Designing a minibinder against a Deinococcus anti-sigma factor antagonist

The target is an anti-sigma factor antagonist from Deinococcus, or possibly one domain of it.

Target sequence: MNRPPVDLNIEQRGTDAARSIHLSGRLDAHQVPAFLGAAQPLAPHTTLDLAGVTFMDSSGLAALVKLVRSAREQAASVEIVNVQDAVRLAMEITGLYAVLPIRTA

Starting binder, 74 residues: MREEKIRKAIYDQLESLINYDPGVLDEEDRRFVMETFKDFVKANGLTKLFLEVAEELRDIDSEKVEELRKFFKR

The predicted pose of the binder on its target:
């Protein structure tokens, strides 16, 4: 999918034990390598904050699945917070909302 | 929920699956997304809408659209 000039911004906060990764912009196939490079290796507890994410395609969704699967293999945790309407719909219609570790409150 | 929003969401996700780059993510990750997508579409009675959107994407890659159509009908 083509997009406006706004790319993905990635900001990391927290500690080696509990890290949060704050995303804004679009998470599509072009941005997946940068996202995975920033997120891996996973901290024991990682929070993905999607408050600024306005678009996510199937490649972005698959990248989330990869991280969640990796966390399970390492006995680490990932939670996903602040999912906005457009991304929530993408997760819902692909059936991933029910299987991703999304925290709503 | 407007059908228009659901249709666009299906379109965006299908287009991404057609243009999926295995050099970026492996096939296991792609297949998982495809399986959950198919399960949701079938469970929620969206198969007809899915197929209509898939036909709109045939100009991008008709062979891949046909593969996805068969996968989702199985």

The site includes the target's F55 to S59 stretch, a helical face running from L61 to R69, and the region from L89 to V99, with V32 and P33 nearby. The binder meets it with two helices and the loop between them. All structures and binding outcomes here come from computer prediction, not measurement. Each mutant is made from, and compared with, the best design so far, called the parent sequence.

1. What happens when the binder takes I6->Q in its first helix and F37->D in its second? The pair is predicted to weaken binding greatly. In the parent sequence, F37 rests on the target's I93 and T94, while I6 only grazes L89 and I93. The mutant has no reliable modelled placement, but a charge beside that nonpolar patch is a plausible liability.

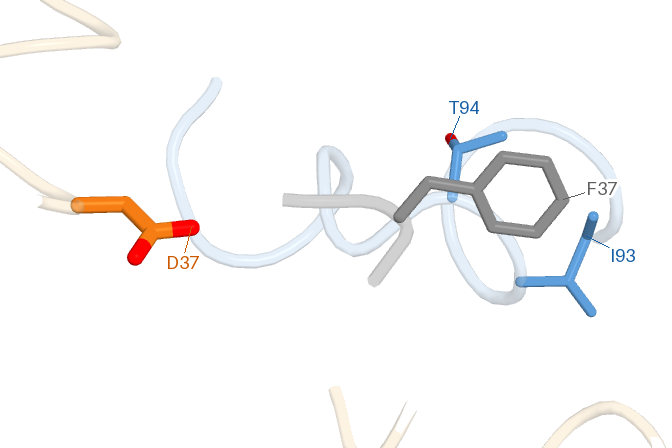
F37->D near target I93 and T94, overlaid on the earlier design's pose, with the old side chain gray, the new one orange and target residues blue. Throughout, dashed lines are the polar contacts of just the one model drawn; the text follows the consensus of the predictions, so the two can differ.

2. How does Q13->Y, in the first helix, fare alongside F37->Q? Predicted binding is essentially unchanged. Binder Q13 hydrogen-bonds to the target's M56 backbone and to S58. Tyrosine gives up those bonds and lies against target S58, L61 and T94, while glutamine at 37 keeps only a T94 contact. New packing, including binder I10 against target I93, may offset the losses.

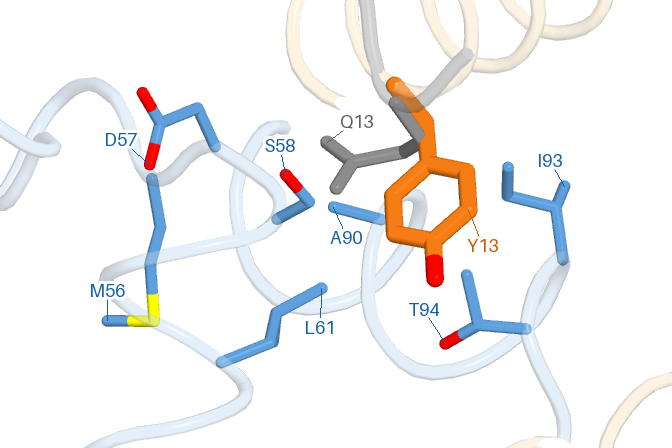
Q13->Y among target M56, D57, S58, L61 and T94.

3. And if Q13->Y is paired with K5->F? Now the mutant is predicted to weaken binding sharply. The tyrosine makes the same contacts as before, and binder position 5 barely reaches target L89 with either side chain. Binder D12 loses its contact with target F55, but the contacts do not clearly explain why these two tyrosine mutants differ so much.

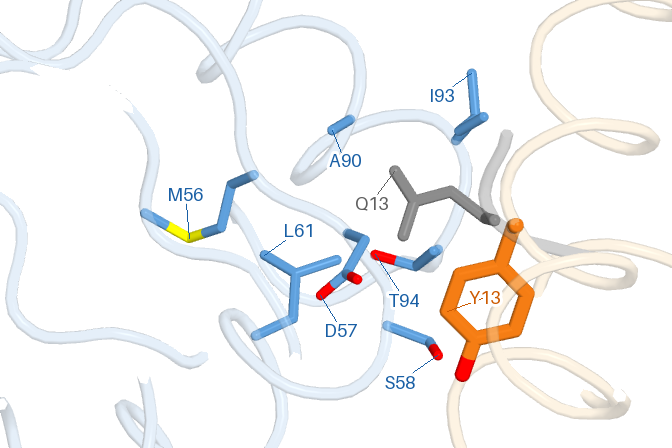
Q13->Y with target M56, S58, L61, I93 and T94.

4. What do E15->D and F40->W do together? They leave predicted binding about where it was. Binder position 15 has no lasting target contact either way. In the second helix, tryptophan covers target E92, I93 and G95 as phenylalanine does, and adds a hydrogen bond to the E92 backbone. The larger ring seems to fit without offering an advantage.

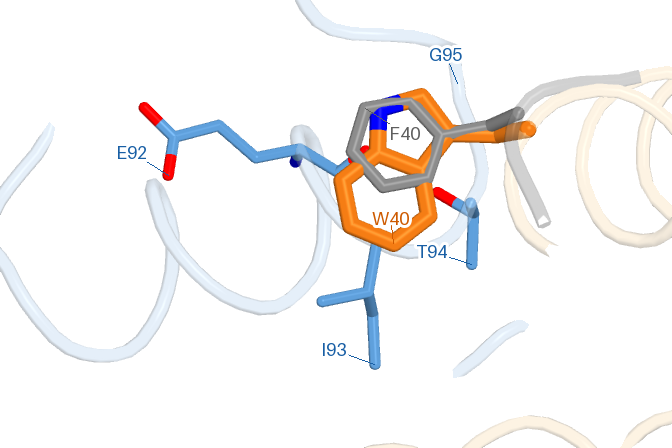
F40->W beside target E92, I93 and G95.

5. How about Q13->V, F32->I and T36->L? This trio is predicted to weaken binding severely. Valine cannot form the side-chain hydrogen bonds of binder Q13. In the second helix, F32 sits on the target's nonpolar V65, L96 and V99, and isoleucine keeps only V65 of these while touching R69. Leucine loses the bond from binder T36 to the target's T94 backbone. Any of these could contribute.

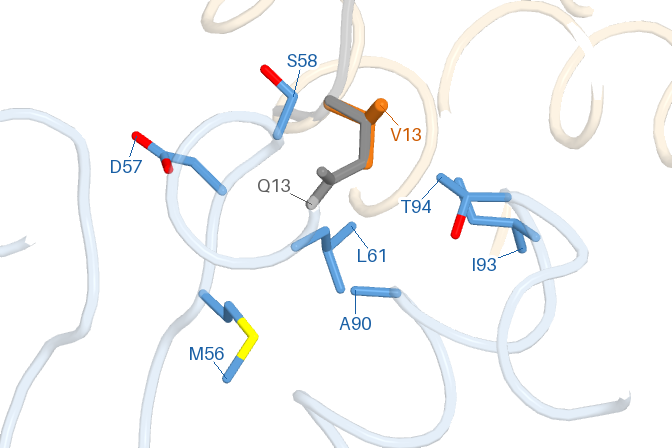
Q13->V among target M56, S58, I93 and T94.

6. What comes of L17->S in the first helix with V33->M in the second? The model predicts much weaker binding. Serine nearly loses the contact that binder L17 makes with target S58. Methionine keeps valine's partners, target A62 and L96, and also reaches L61. Since binder Q13 loses a hydrogen bond to S58 too, the fit around that serine may be disturbed.

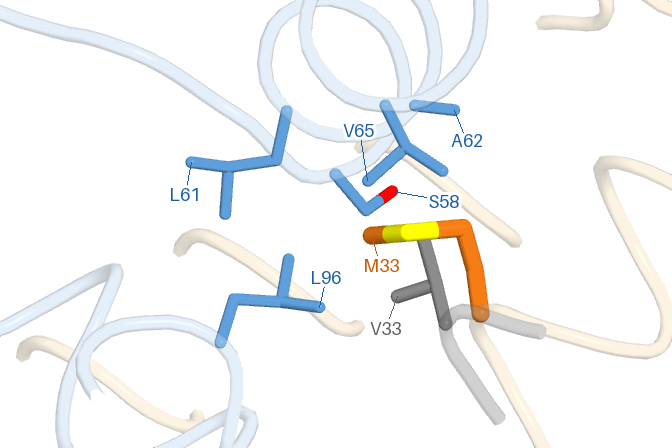
V33->M next to target L61, A62 and L96.

7. Where do S16->K, L17->Y and L25->M lead? They are predicted to weaken binding heavily, and no dependable complex emerges. In the parent sequence, binder S16 hydrogen-bonds to target D57 and the S58 and S59 backbone, L17 touches S58, and loop residue L25 covers V32, S59, A62 and A63. Lysine might seem a natural partner for D57, but it and the tyrosine may be too bulky here.

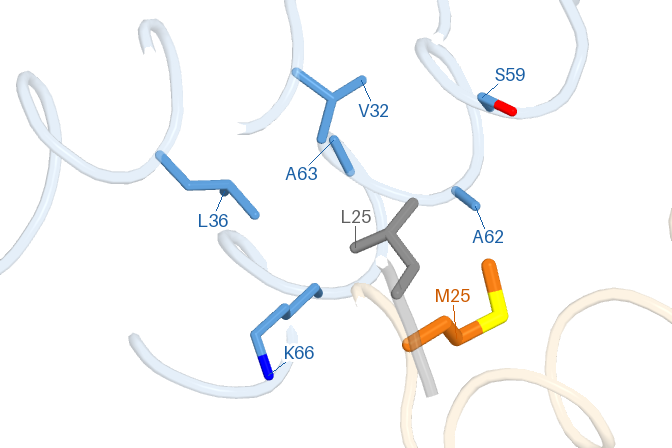
L25->M near target V32, S59, A62 and A63.

8. What about V24->L in the loop with F40->S? This mutant is predicted to strengthen binding and becomes the parent sequence. Leucine adds target A29 to valine's contacts with V32 and P33. Serine trades the ring's packing for hydrogen bonds to the target's E92 and I93 backbone, showing how a small hydroxyl can use exposed main chain. Binder D26 also gains salt bridges to target K66 and R69. Neither replacement can be credited alone.

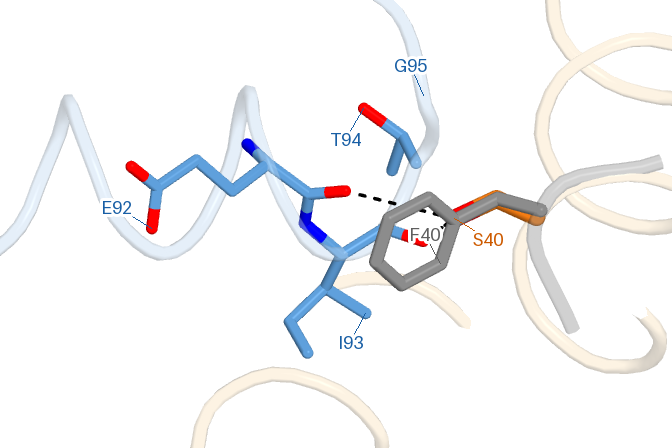
F40->S beside target E92, I93, T94 and G95.

9. How does the binder respond to A9->L, L25->F and D26->H? Together they are predicted to weaken binding. In the first helix, leucine adds target A90 to alanine's L89 contact. In the loop, however, phenylalanine loses target V32 and A63, and histidine gives up the salt bridges to K66 and R69. The loop's losses may outweigh the added packing.

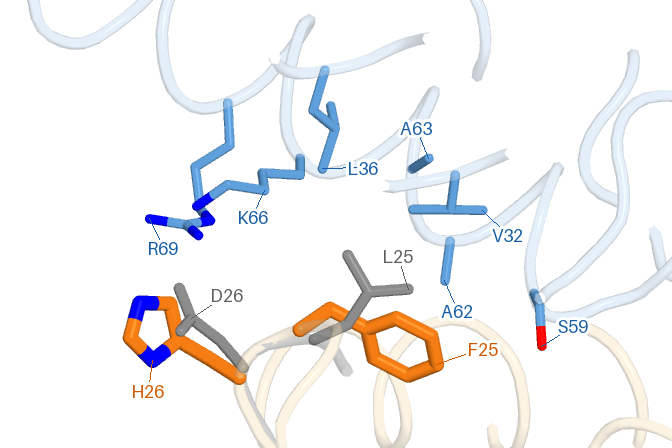
L25->F and D26->H with target V32, S59, A62, A63, K66 and R69.

10. What follows from S16->H and F32->V? Predicted binding weakens dramatically. Histidine touches target D57 but makes none of serine's hydrogen bonds, and binder Q13 loses bonds to target S58. Valine at binder position 32 falls out of steady contact, apparently too short to reach target V65, L96 and V99. Polar and nonpolar contacts suffer at once, so their effects cannot be separated.

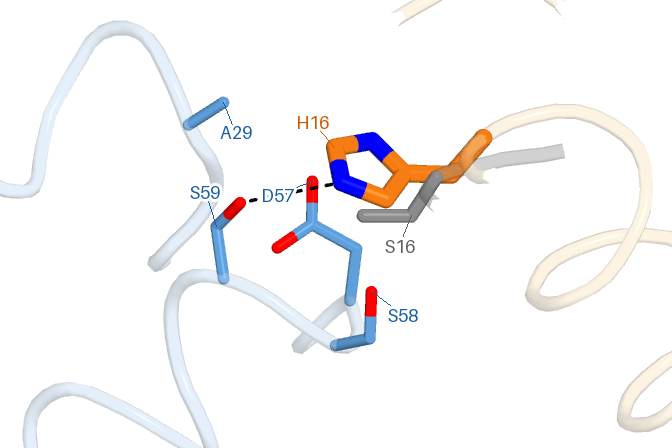
S16->H near target D57, S58 and S59.

11. What is the effect of L25->I, D29->F and T36->S? Binding is predicted to stay much the same. Isoleucine keeps all of leucine's partners. In the second helix, phenylalanine replaces the salt bridge to target R69 with packing along V65, K66 and R69. Serine exchanges threonine's packing for hydrogen bonds to the target's T94 and G95 backbone. These trades may roughly balance.

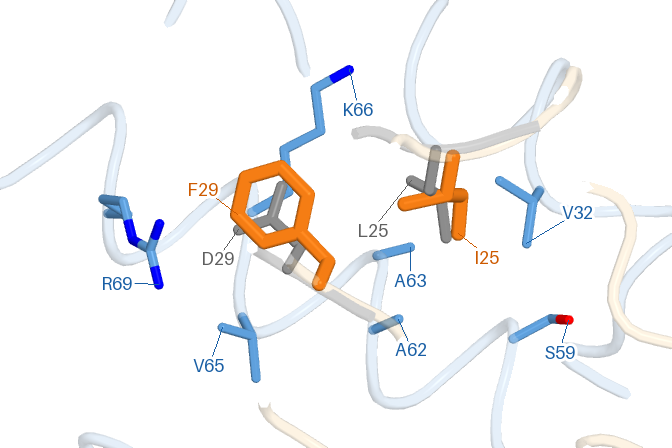
L25->I and D29->F with target V32, A62, V65, K66 and R69.

12. How do K5->E, Q13->M and F37->I fare? The combination is predicted to weaken binding by a wide margin. Binder position 5 stays peripheral. Methionine packs against target I93 and T94 but lacks glutamine's bonds to M56 and S58, and isoleucine at 37 loses both the I93 contact and the backbone bond to T94. Mutant 2 tolerates similar losses, so they are only a partial explanation.

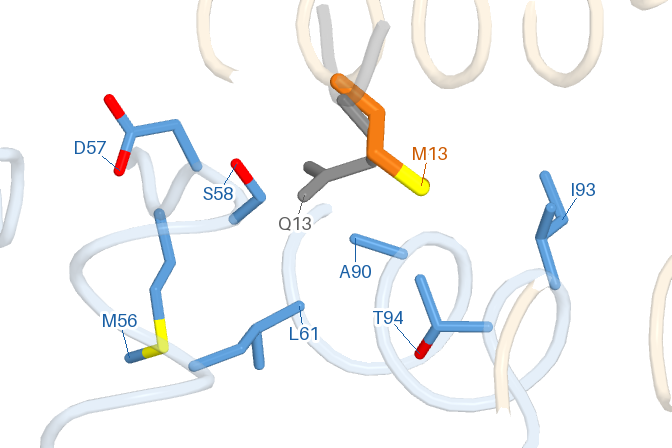
Q13->M among target M56, S58, I93 and T94.

13. What happens with D12->N, D26->E and F37->Y? These conservative replacements are predicted to weaken binding. Asparagine still touches target F55, and tyrosine preserves phenylalanine's contacts with I93 and T94. The visible loss is in the binder's loop, where glutamate forms neither of aspartate's salt bridges, though an unseen cost from the other replacements remains possible.

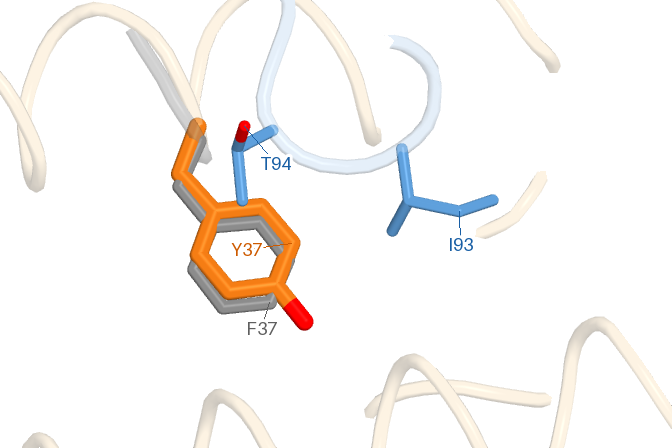
F37->Y against target I93 and T94.

14. What if the binder takes I6->E, I10->A and D29->E? A large weakening of binding is predicted. Glutamate at 29 forms salt bridges to both target K66 and R69, but glutamate at 6 loses isoleucine's packing on I93, and alanine at 10 hardly reaches it. Stripping nonpolar bulk from the first helix may hurt, as may shifted contacts in the binder's loop.

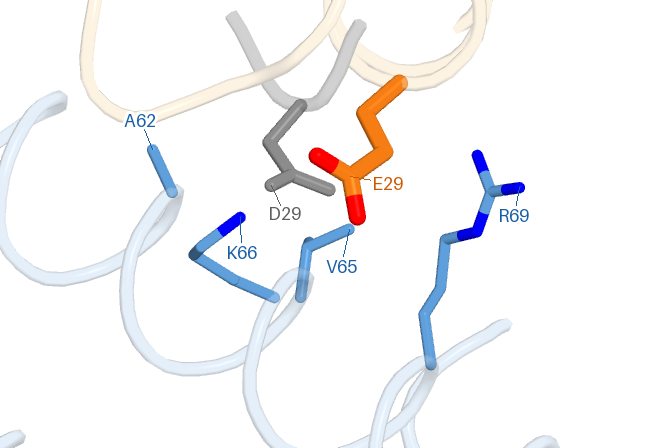
D29->E near target V65, K66 and R69.

15. How do A9->V and T36->N work out? They are predicted to strengthen binding, and both carry forward. Where alanine touches only target L89, valine also meets A90 and I93, plausibly filling that nonpolar patch better. Asparagine keeps threonine's contacts with target G95 and L96. The valine offers the more visible explanation, but it is not tested alone.

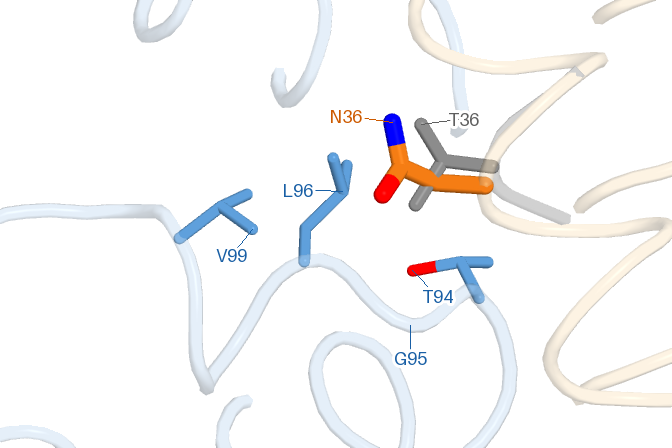
T36->N beside target G95 and L96.

16. What results from K5->T, with E28->R and R30->A in the second helix? This mutant is predicted to strengthen binding and becomes the new parent sequence. The contacts do not explain why. Threonine only brushes target L89, as lysine does, and alanine barely meets A62, where arginine has no steady contact. Binder R28 lies against target R69 as glutamate does, despite bringing like charges together.

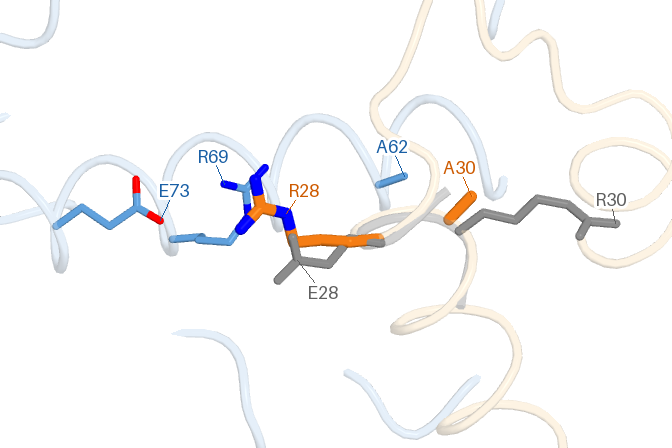
E28->R and R30->A with target A62, R69 and E73.

17. What do M1->P and D26->E bring? Predicted binding hardly moves. Proline at the binder's tip keeps methionine's contact with target L89. In this parent sequence D26 only grazes target R69, and glutamate restores salt bridges to K66 and R69. That this brings no gain suggests these bridges are not decisive, and cautions against blaming mutant 13 on their loss alone.

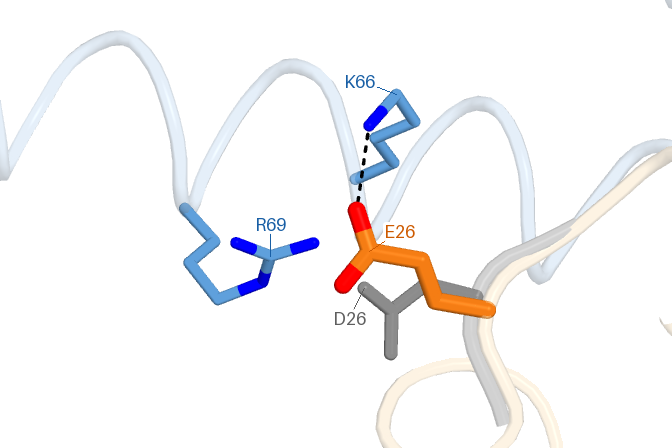
D26->E near target K66 and R69.

18. How does N36->M fare with F37->V? The pair is predicted to weaken binding markedly. Methionine extends asparagine's contact with target L96 to G95 and V99. Valine keeps the backbone bond to T94 but loses phenylalanine's contact with I93. That loss may matter, as may the larger nonpolar side chain at 36, a feature shared with mutant 5.

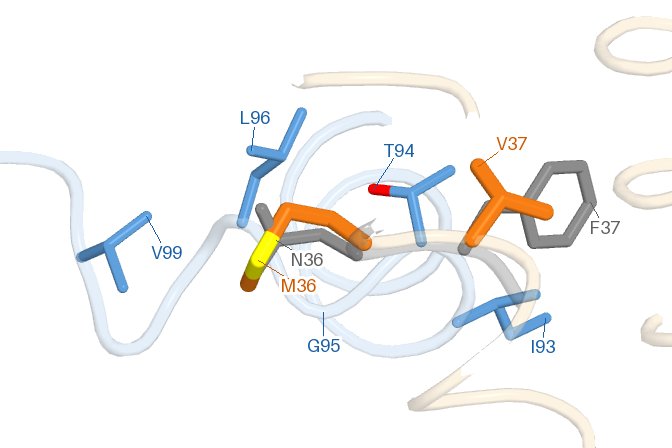
N36->M and F37->V with target I93, T94, G95, L96 and V99.

The best design overall is mutant 16, which carries K5->T, A9->V, V24->L, E28->R, R30->A, T36->N and F40->S. It is predicted to bind far more strongly than the starting binder, with a confidently modelled interface.

Final sequence: MREETIRKVIYDQLESLINYDPGLLDERDARFVMENFKDSVKANGLTKLFLEVAEELRDIDSEKVEELRKFFKR

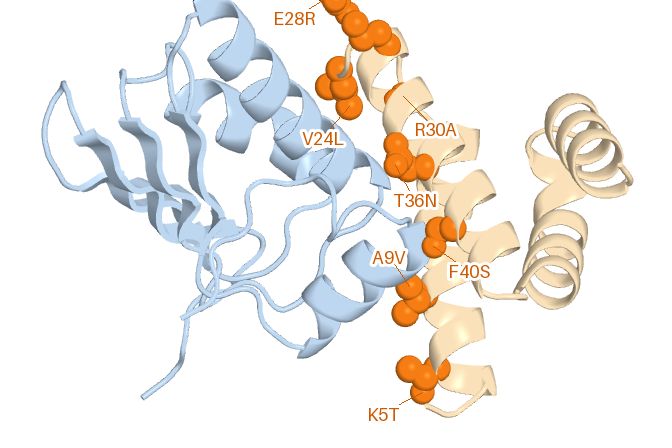
The final complex, with the target pale blue, the binder pale orange and side chains that differ from the start as orange spheres.

What does this target want from a binder? Since replacements always come in groups, the lessons are inferences. The predictions favor glutamine at binder position 13 and a small serine at 16, hydrogen-bonding to the target's M56 to S59 stretch, with L17 alongside. They favor nonpolar cover for the target's L89 to V99 region: binder I6 and V9 near target I93, binder F37 on I93 and T94, and binder F32 and V33 around L96. In the binder's loop, they favor leucine at 24 and leucine or isoleucine at 25, near target V32, P33 and A62. Compact polar side chains suit binder positions 36 and 40, although 40 also tolerates a ring.

The predictions disfavor bulk at binder position 16, smaller side chains at 32, polar ones at 6, large nonpolar ones at 36, and aspartate or branched aliphatic residues at 37. Replacing Q13 or F37 is tolerated only in one mutant that changes both. Salt bridges to target K66 and R69 appear optional, and adding them does not reliably strengthen predicted binding.